The surface this binder covered was a patchwork of strands and loops, where lysines, histidines and tyrosines lay among a few isoleucines and acidic side chains. It belonged to the asymmetrical bis(5'-nucleosyl)-tetraphosphatase of Brachionus, and the binder was a 63-residue miniprotein with three helices. Every structure and binding outcome described here was computed, and none was measured.

The target sequence, possibly one domain of the enzyme, was: MSNRLASGIILFRKVLGSIEYLLLQTSYGINHWTPPKGHLDDGEDFLTAAIRETREEAGLEFNEDYALLSNECTVESNYVIDDKIPKRVVYWIAEMKNADREIKLSDEHIKYGWFRLNDACDIVQYEEMKKVLIKADAFIINRIKH

The starting binder was: PPPGFYDDMVRAFRERFGAAAASPALSPRGRERERLRLARRFFPEFLFLDNDDLDDLLQAPLQ

Predicted complex (target, then binder):
């Protein structure tokens, strides 16, 4: 099985004029911080996987709890494990419909938080994730001007 | 980590746990969870990888 594709959703909310991003802390490893994400299942497209992983890991339902900024607006994380295994993770960007919505974690995560960009970049361990968050923030700011 | 850092660990993992992690009694999700559990339990170097990355590493062809 060569399932090296993954996707997720960068969820944001607006609180008192600030944009905050949802990050989940894993219960395993070095307790990584990321948006909801995971591998595509067999036959699944990227968006379907992103929505499923967000439901599974954060308890959030597409359209009920959040709306995509755009169906075409994605940012990608591209990196290589052990200089041999290329990885590609595609993220959609979505706004929470209710900023106070409770996040319901699965057993794969121990806590969550809402972070402004600088704090989100400080807490994520993967450097490529920092680049993804910065790109997502730029898309959001540009979209707000419309 | 340096190139090939995980090769010996992946080889050791497959030799010791390959049959258990491929058990037909487990669902595909169950096999993934068992692989990840065993890998982290016995090879602390794998703690730096999240589940998606570790599973891809454990299933990639060795060089």
């Amino acid at each position: 099985m060569s399932n090296r594709l993954a996707s997720g959703i960068i969820l944001f909310r607006k609180v008192l004029g600030s944009i905050e991003y949802l990050l989940l802390q894993t219960s395993y490893g070095i307790n990584h911080w990321t948006p909801p994400k995971g591998h595509l299942d067999d036959g699944e497209d990227f968006l379907t996987a992103a929505i499923r992983e967000t439901r599974e890991e954060a308890g959030l339902e597409f359209n009920e709890d959040y709306a995509l900024l755009s169906n075409e607006c994605t940012v990608e994380s591209n990196y290589v494990i052990d200089d041999k295994i290329p990885k590609r993770v595609v993220y959609w960007i979505a706004e929470m419909k209710n900023a106070d919505r409770e996040i319901k974690l699965s057993d794969e995560h121990i806590k969550y938080g809402w972070f402004r960009l600088n704090d989100a970049c400080d807490i994520v361990q993967y450097e490529e994730m920092k680049k993804v968050l910065i790109k997502a923030d730029a898309f959001i700011i540009n979209r707000i001007k419309h | 980590p340096p190139p090939g850092f995980y090769d010996d660990m992946v080889r050791a993992f497959r030799e010791r746990f390959g049959a258990a992690a491929a058990s037909p009694a487990l669902s595909p999700r169950g096999r993934e969870r068992e692989r990840l559990r065993l890998a982290r339990r016995f090879f602390p170097e794998f703690l730096f990888l999240d589940n998606d990355d570790l599973d891809d590493l454990l299933q990639a062809p060795l060089q």

In the starting model, the binder's N-terminal end lay against the target's D82 to K84, and its second helix reached toward target Y28, D107 and E108. A loop then ran past target G29 and I30 into the acidic third helix, which faced target K37, H39, Y79, K87 and Y126. Each mutant was made from the best design so far and compared with it. Substitutions always refer to binder residues.

D53→F gave a large predicted loss. In the third helix, the aspartate had hydrogen-bonded to the target's Y79 and Y126, formed a salt bridge with its K87 and rested against its I81. With phenylalanine, the binder could no longer be placed reliably. A bulky ring with no charge and no ordinary hydrogen-bonding groups was probably a poor substitute for a carboxylate held among two hydroxyls and an amine.

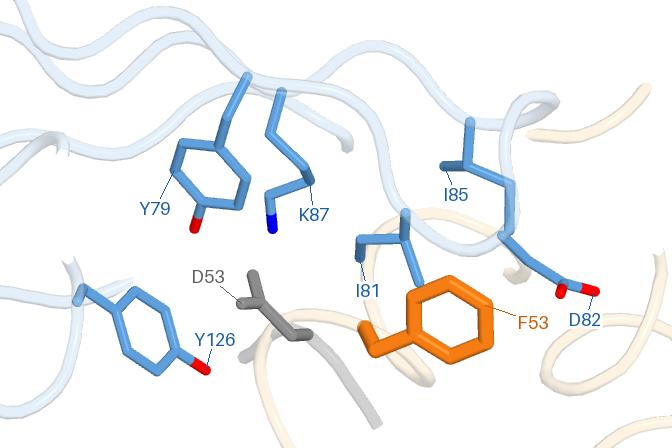
D53→F laid onto the earlier design's pose, with the old side chain gray, the new one orange, and target residues including Y79, K87 and Y126 blue. In every panel, a dashed line is a polar contact in that particular model; the text follows the consensus of the predictions, so the two can differ.

With N51→Y, computed binding went down. The asparagine, at the start of the third helix, had leaned on the target's Y28 and made a backbone hydrogen bond with it. The mutant's position on the target was uncertain, so the cause could only be guessed at. There may have been too little room for a second aromatic ring, or the helix may have missed asparagine, which often caps helix starts.

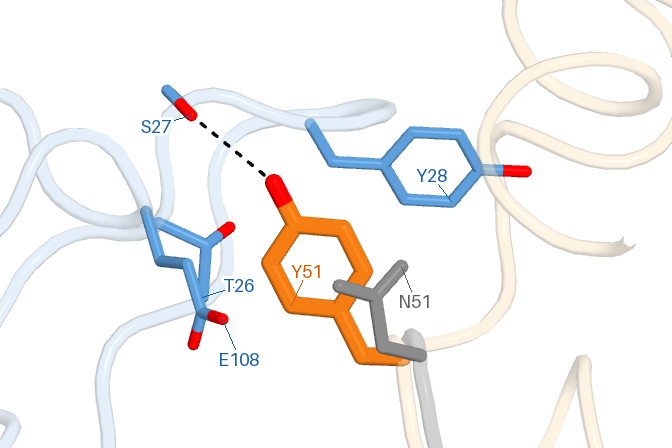
N51→Y beside the target's T26, S27, Y28 and E108.

R29→H left predicted affinity about where it was. The arginine in the second helix had formed a salt bridge with the target's E108, whereas the shorter, mostly neutral histidine found no lasting partner. That ion pair apparently contributed little, as is common when water can easily reach both charges.

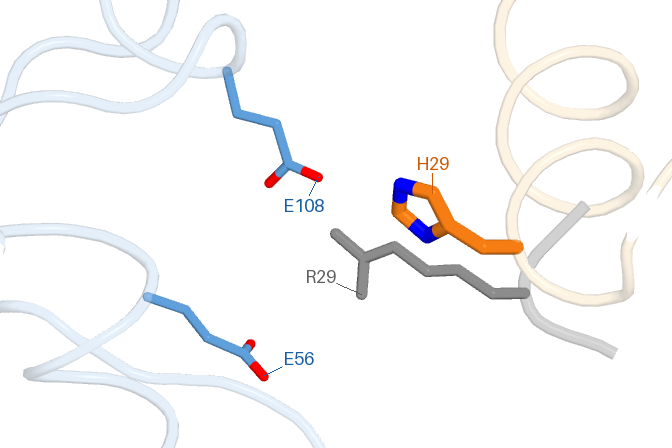
R29→H with the target's E56 and E108.

R33→L/D53→V came out behind in the prediction. The pair removed the second helix's salt bridge to target D107 along with the polar links from position 53 to target Y79, Y126 and K87, and no dependable binding arrangement emerged. Valine, like phenylalanine, could not replace the carboxylate's chemistry, which made it a plausible culprit. The two substitutions came together, though, so their shares were unknown.

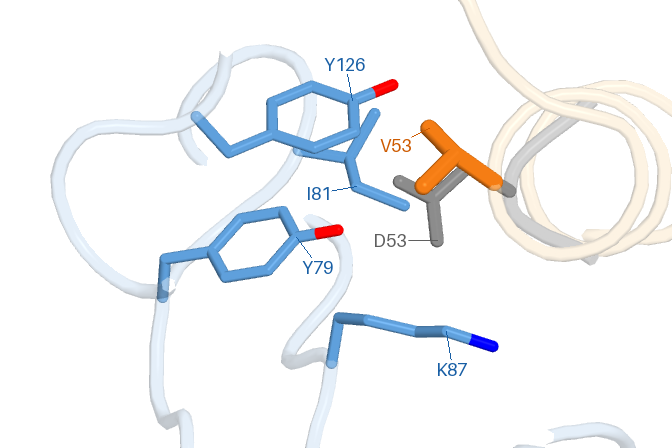
D53→V, one substitution of the pair, among the target's Y79, I81, K87 and Y126.

P2→A/Q63→M made no real difference to computed binding. These residues sat at opposite ends of the binder, grazing the target's D82 and K84 respectively, and their replacements did the same. Such glancing contacts probably gave side-chain chemistry little chance to matter.

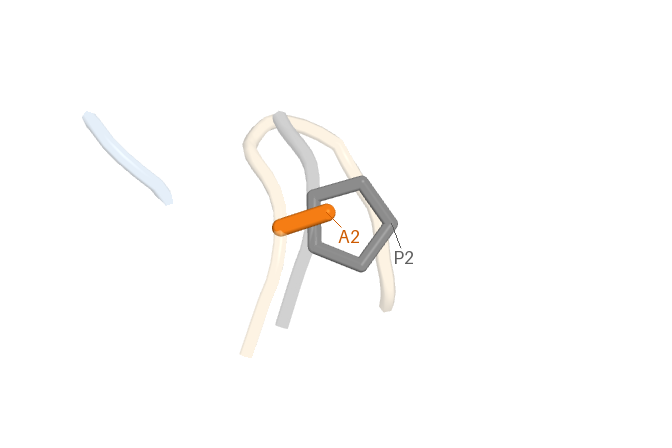
P2→A, with no target residue near enough to be drawn.

For D56→N, predicted affinity was lower. This third-helix aspartate had lain against the target's R4 and K87, with a salt bridge to that lysine and a hydrogen bond to target H39. Asparagine has almost the same shape and can still form hydrogen bonds, yet the model no longer settled on a clear placement. The likeliest reading was that this basic patch needed the negative charge itself.

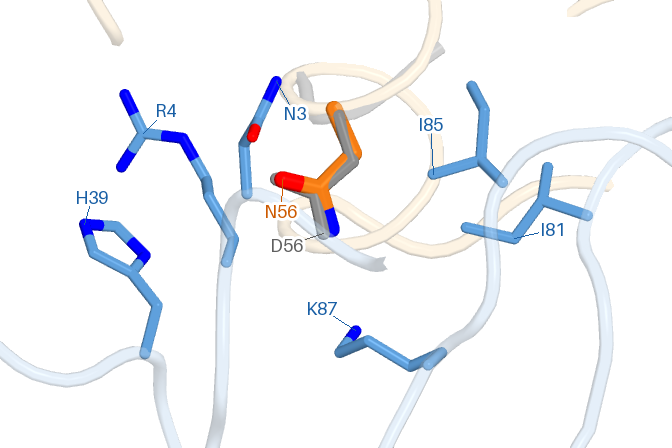
D56→N near the target's R4, H39 and K87.

L47→A produced a predicted gain and became the best design so far. In the loop before the third helix, leucine had pressed against the target's G29 and shared a backbone-to-backbone hydrogen bond with its I30. Alanine kept both contacts and added a backbone hydrogen bond to target H32, while the binder's L49 came to rest on target I81. Since this residue bonded through its main chain, trimming the side chain may have let the loop sit more snugly.

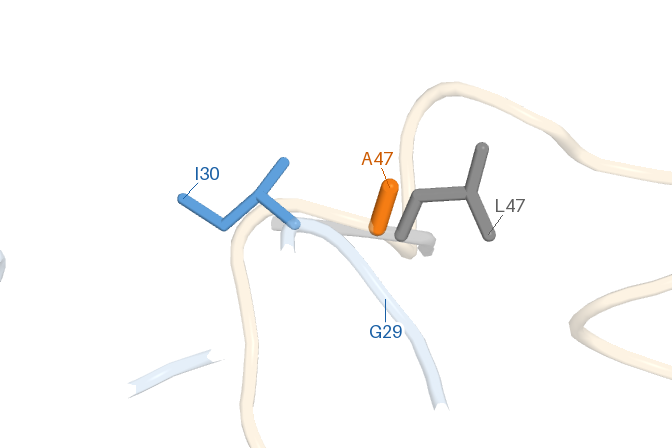
L47→A alongside the target's G29 and I30.

A47→L/D56→G fell far behind in the prediction. It undid the alanine beside target G29, I30 and H32 and removed the side chain that had engaged target R4, H39 and K87, leaving the binder's placement in doubt. Leucine at 47 had already been the less favored choice, but the size of the drop suggested an added cost from glycine, which lacks the charge and tends to loosen helices. Alanine and aspartate both stayed.

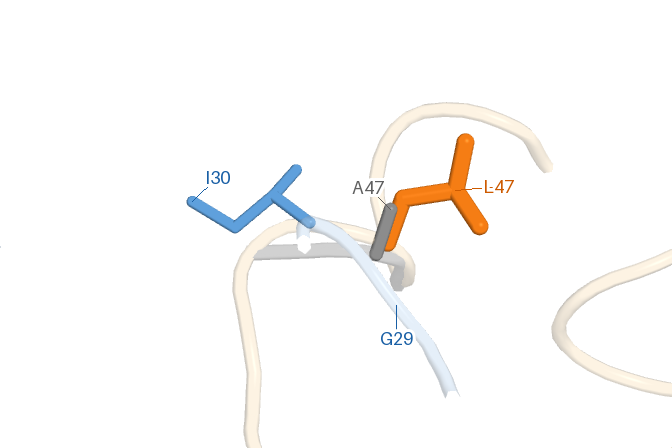
A47→L, one substitution of the pair, next to the target's G29 and I30.

After Q59→T, computed binding was essentially unchanged. Near the end of the third helix, neither glutamine nor the shorter threonine made a consistent contact with the target, so in this design the swap had little to act on. Glutamine was retained.

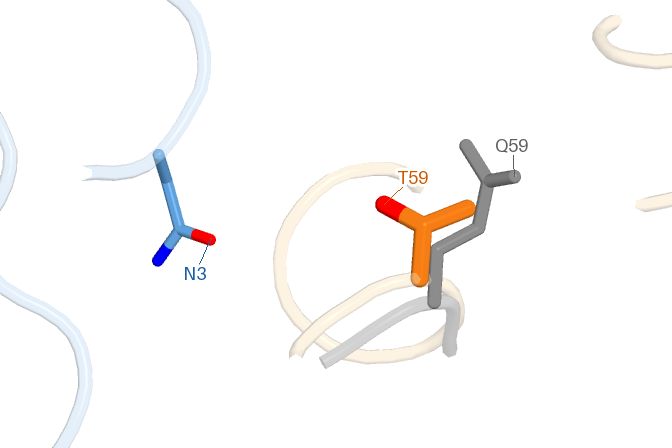
Q59→T near the target's N3.

P3→R finished level in the prediction. The proline near the N-terminus had sat against the target's D83. Arginine might seem a natural partner for target D82 and D83, but it only brushed them and formed no salt bridge. The binder's Y6 picked up a backbone hydrogen bond to target D82, with no evident net benefit.

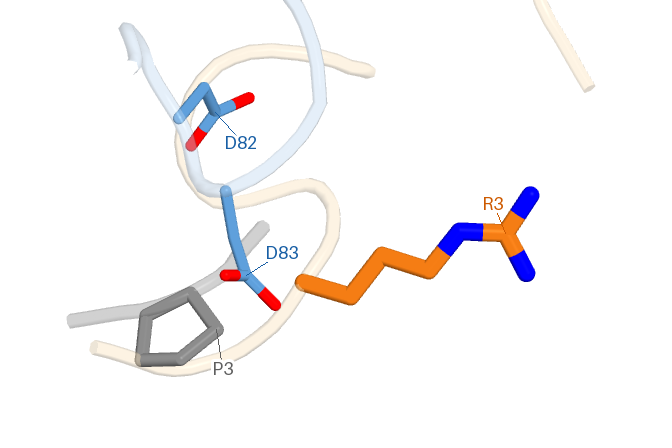
P3→R beside the target's D82 and D83.

Q59→L also left predicted affinity much the same. Like the glutamine it replaced, leucine stayed out of regular contact with the target. A hydrophobic side chain usually helps only when it has something to bury itself against, and this one seemed to find nothing.

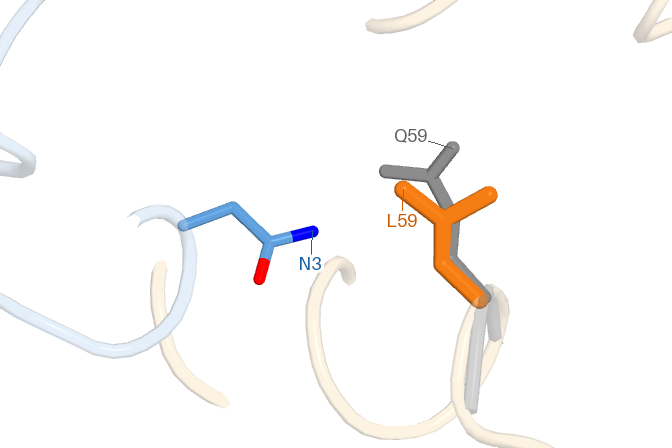
Q59→L with the target's N3.

D52→E/L62→M brought neither a predicted gain nor a loss. In the third helix, glutamate preserved the aspartate's salt bridge with target K37, its contact with target G38 and H39, and its backbone hydrogen bond to that histidine. The longer side chain also approached the like-charged target E57, without an apparent net penalty. Position 62, in the tail, stayed clear of the target either way.

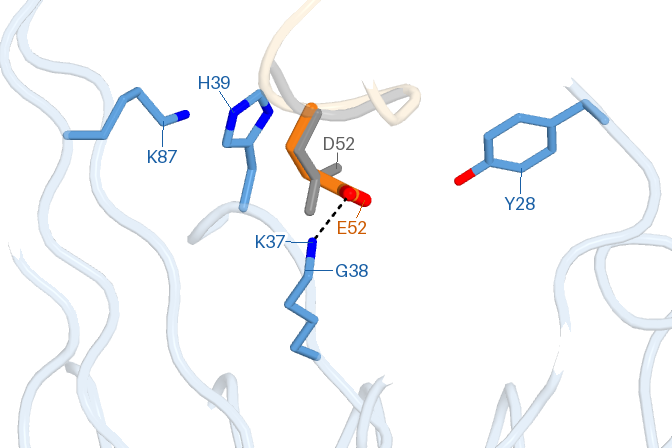
D52→E, one substitution of the pair, by the target's K37, G38, H39 and K87.

R40→E sent computed binding down. Both side chains reached from the second helix to the target's Y28, but in the mutant the binder's D50 lost contact with that tyrosine and its N51 lost a backbone hydrogen bond to it. Gains elsewhere, between binder R29, D50 and D53 and target E108, Y126 and K87 respectively, did not make up the difference. A short, negatively charged side chain may have been a poorer cover for the aromatic ring, though the mixed changes left the cause open.

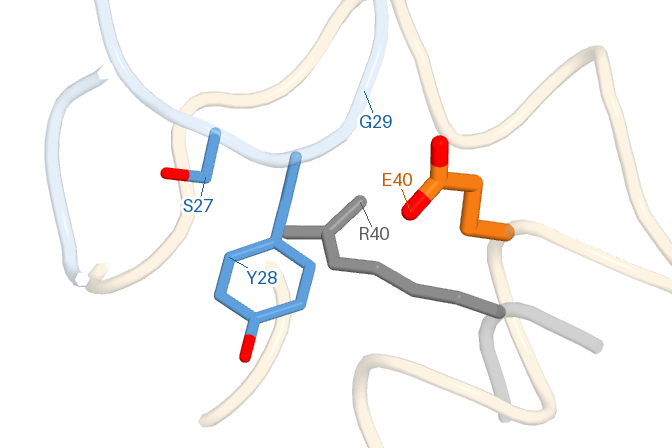
R40→E against the target's S27, Y28 and G29.

With D52→S, predicted affinity held steady. Serine gave up the salt bridge to target K37 but hydrogen-bonded to target H39 and K87 through both side chain and backbone, and the binder's L57 gained a contact with target I81. These new interactions may have offset the missing charge. Unlike position 56, this site accepted a neutral polar residue, although the aspartate was carried forward.

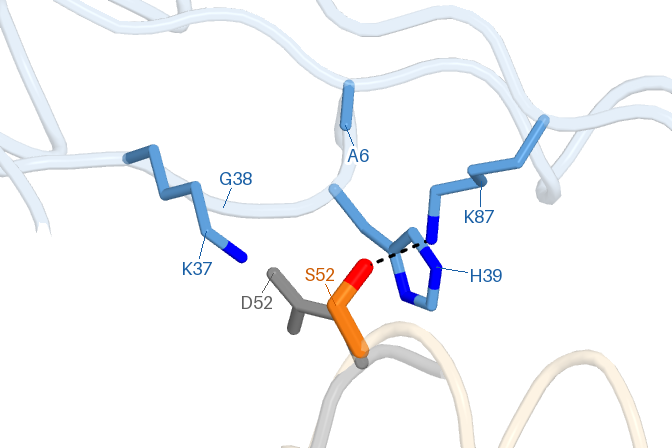
D52→S among the target's K37, G38, H39 and K87.

D7→R scarcely moved computed binding. In the first helix, the aspartate had formed a salt bridge with the target's K84 while sitting close to its negatively charged D82. Arginine gave up both the attraction and the repulsion and merely skimmed that aspartate. The two effects may have cancelled, or both may have been weak.

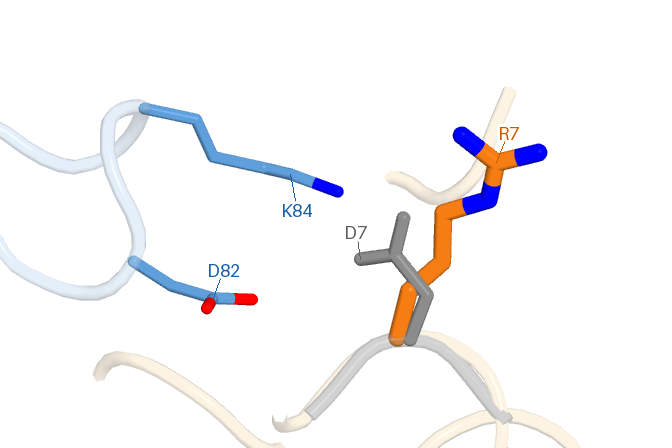
D7→R near the target's D82 and K84.

L49→F came out ahead in the prediction and joined A47 in the best design so far. Phenylalanine kept the loop leucine's contact with target I81 and its backbone hydrogen bond to target H32. Next door, the binder's F48 gained both a contact and a backbone hydrogen bond with target Y126, and its R29 paired with target E56. Meanwhile, binder residues 3 to 5 lost their hold on target D82 and D83. The broader ring may have seated the loop better, which seemingly mattered more than those N-terminal contacts.

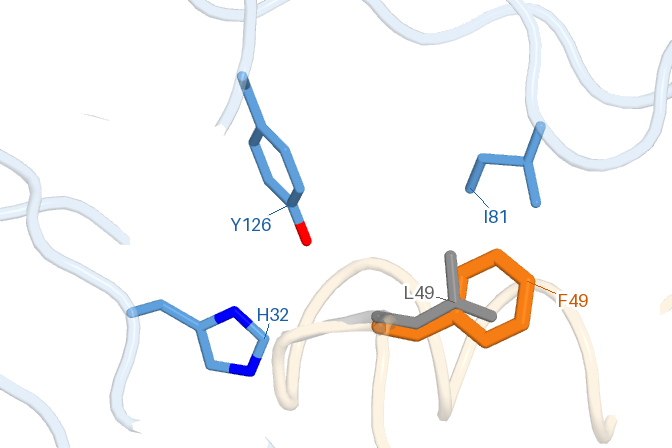
L49→F with the target's H32, I81 and Y126.

L57→F led to a predicted loss. The third-helix leucine had rested on the target's I85, and phenylalanine touched both that residue and target D82. The contacts alone did not explain the drop, but a rigid ring beside a carboxylate may have fitted less comfortably than the smaller, more flexible leucine.

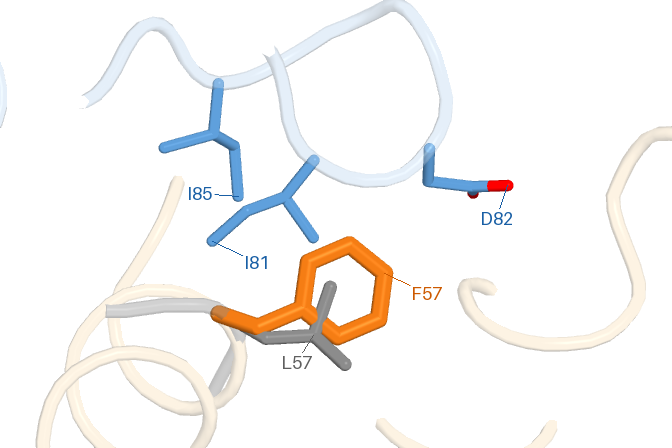
L57→F beside the target's I81, D82 and I85.

A60→Y roughly tied in the prediction. Just beyond the third helix, alanine had touched only the target's I85, while tyrosine reached its S2 and K84 as well. However, the binder's L57 lost contact with target I85, and the salt bridge from binder R29 to target E56 disappeared. The larger side chain seemed to trade one set of contacts for another.

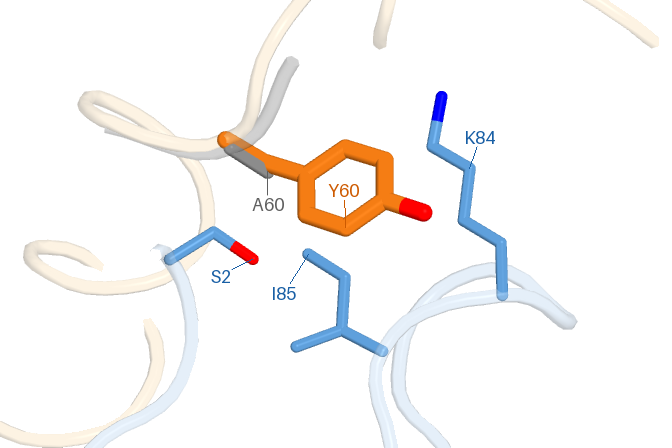
A60→Y by the target's S2, K84 and I85.

With R40→Y/Q59→T, predicted affinity was higher, and both substitutions were kept. Tyrosine extended the arginine's contact with target Y28 to include target G29. Threonine hydrogen-bonded to target R4, which glutamine had only grazed. The binder also gained a hydrogen bond from E32 to target H39, a contact from D50 to target Y126 and a salt bridge from D52 to target K87, while losing the links from F48 to target Y126 and the backbone bond from N51 to target Y28. An aromatic ring plausibly suited the flat tyrosine and glycine surface. Still, threonine had been neutral only in an earlier design where it lacked this hydrogen bond, so neither substitution could take sole credit.

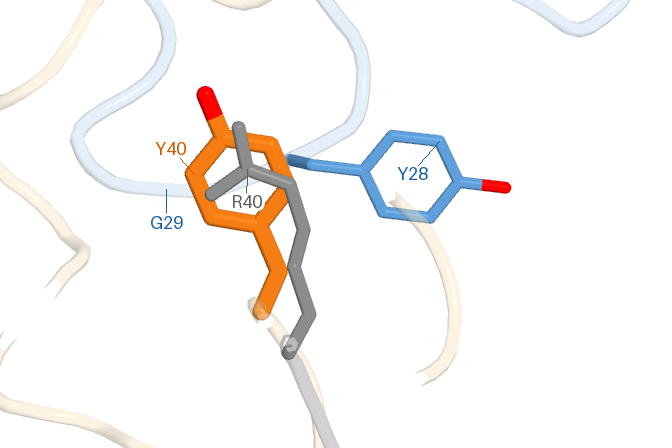
R40→Y, one substitution of the pair, against the target's Y28 and G29.

That mutant was the best overall. Carrying R40→Y/L47→A/L49→F/Q59→T, it came out far ahead of the starting binder in the prediction, with a confidently modelled interface.

Its sequence was: PPPGFYDDMVRAFRERFGAAAASPALSPRGRERERLRLAYRFFPEFAFFDNDDLDDLLTAPLQ

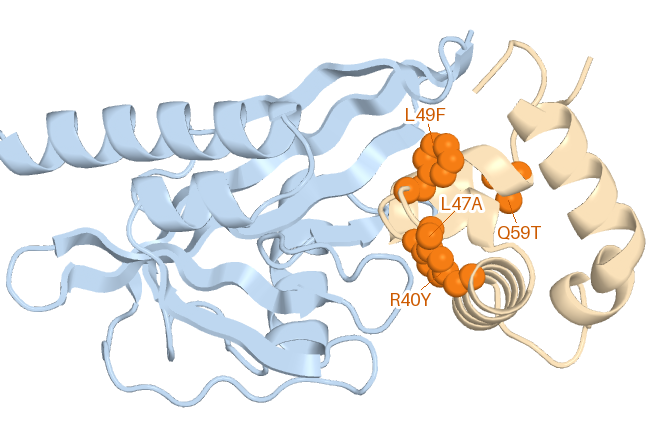
The whole final complex, with the target pale blue, the binder pale orange and the side chains that differ from the start as orange spheres.

For this target, the predictions favored aspartate at two positions in the binder's third helix: D53, facing target Y79, Y126 and K87, and D56, facing target R4, H39 and K87. Every mutant that replaced either one lost computed binding, even with the close mimic asparagine at 56. Position 52 was more forgiving, accepting acidic side chains or a hydrogen-bonding serine.

Around that charged center, the predictions favored a small residue at binder position 47, where the backbone paired with target I30, and an aromatic one at 49, against target I81. Tyrosine at 40, over target Y28 and G29, was favored in combination with threonine at 59, beside target R4. Substitutions at the chain ends, and the removal of outlying salt bridges at 7 and 29, made little predicted difference. The choices the predictions argued against were hydrophobic residues at 53, loss of the charge at 56, glutamate at 40, and bulky rings at 51 and 57.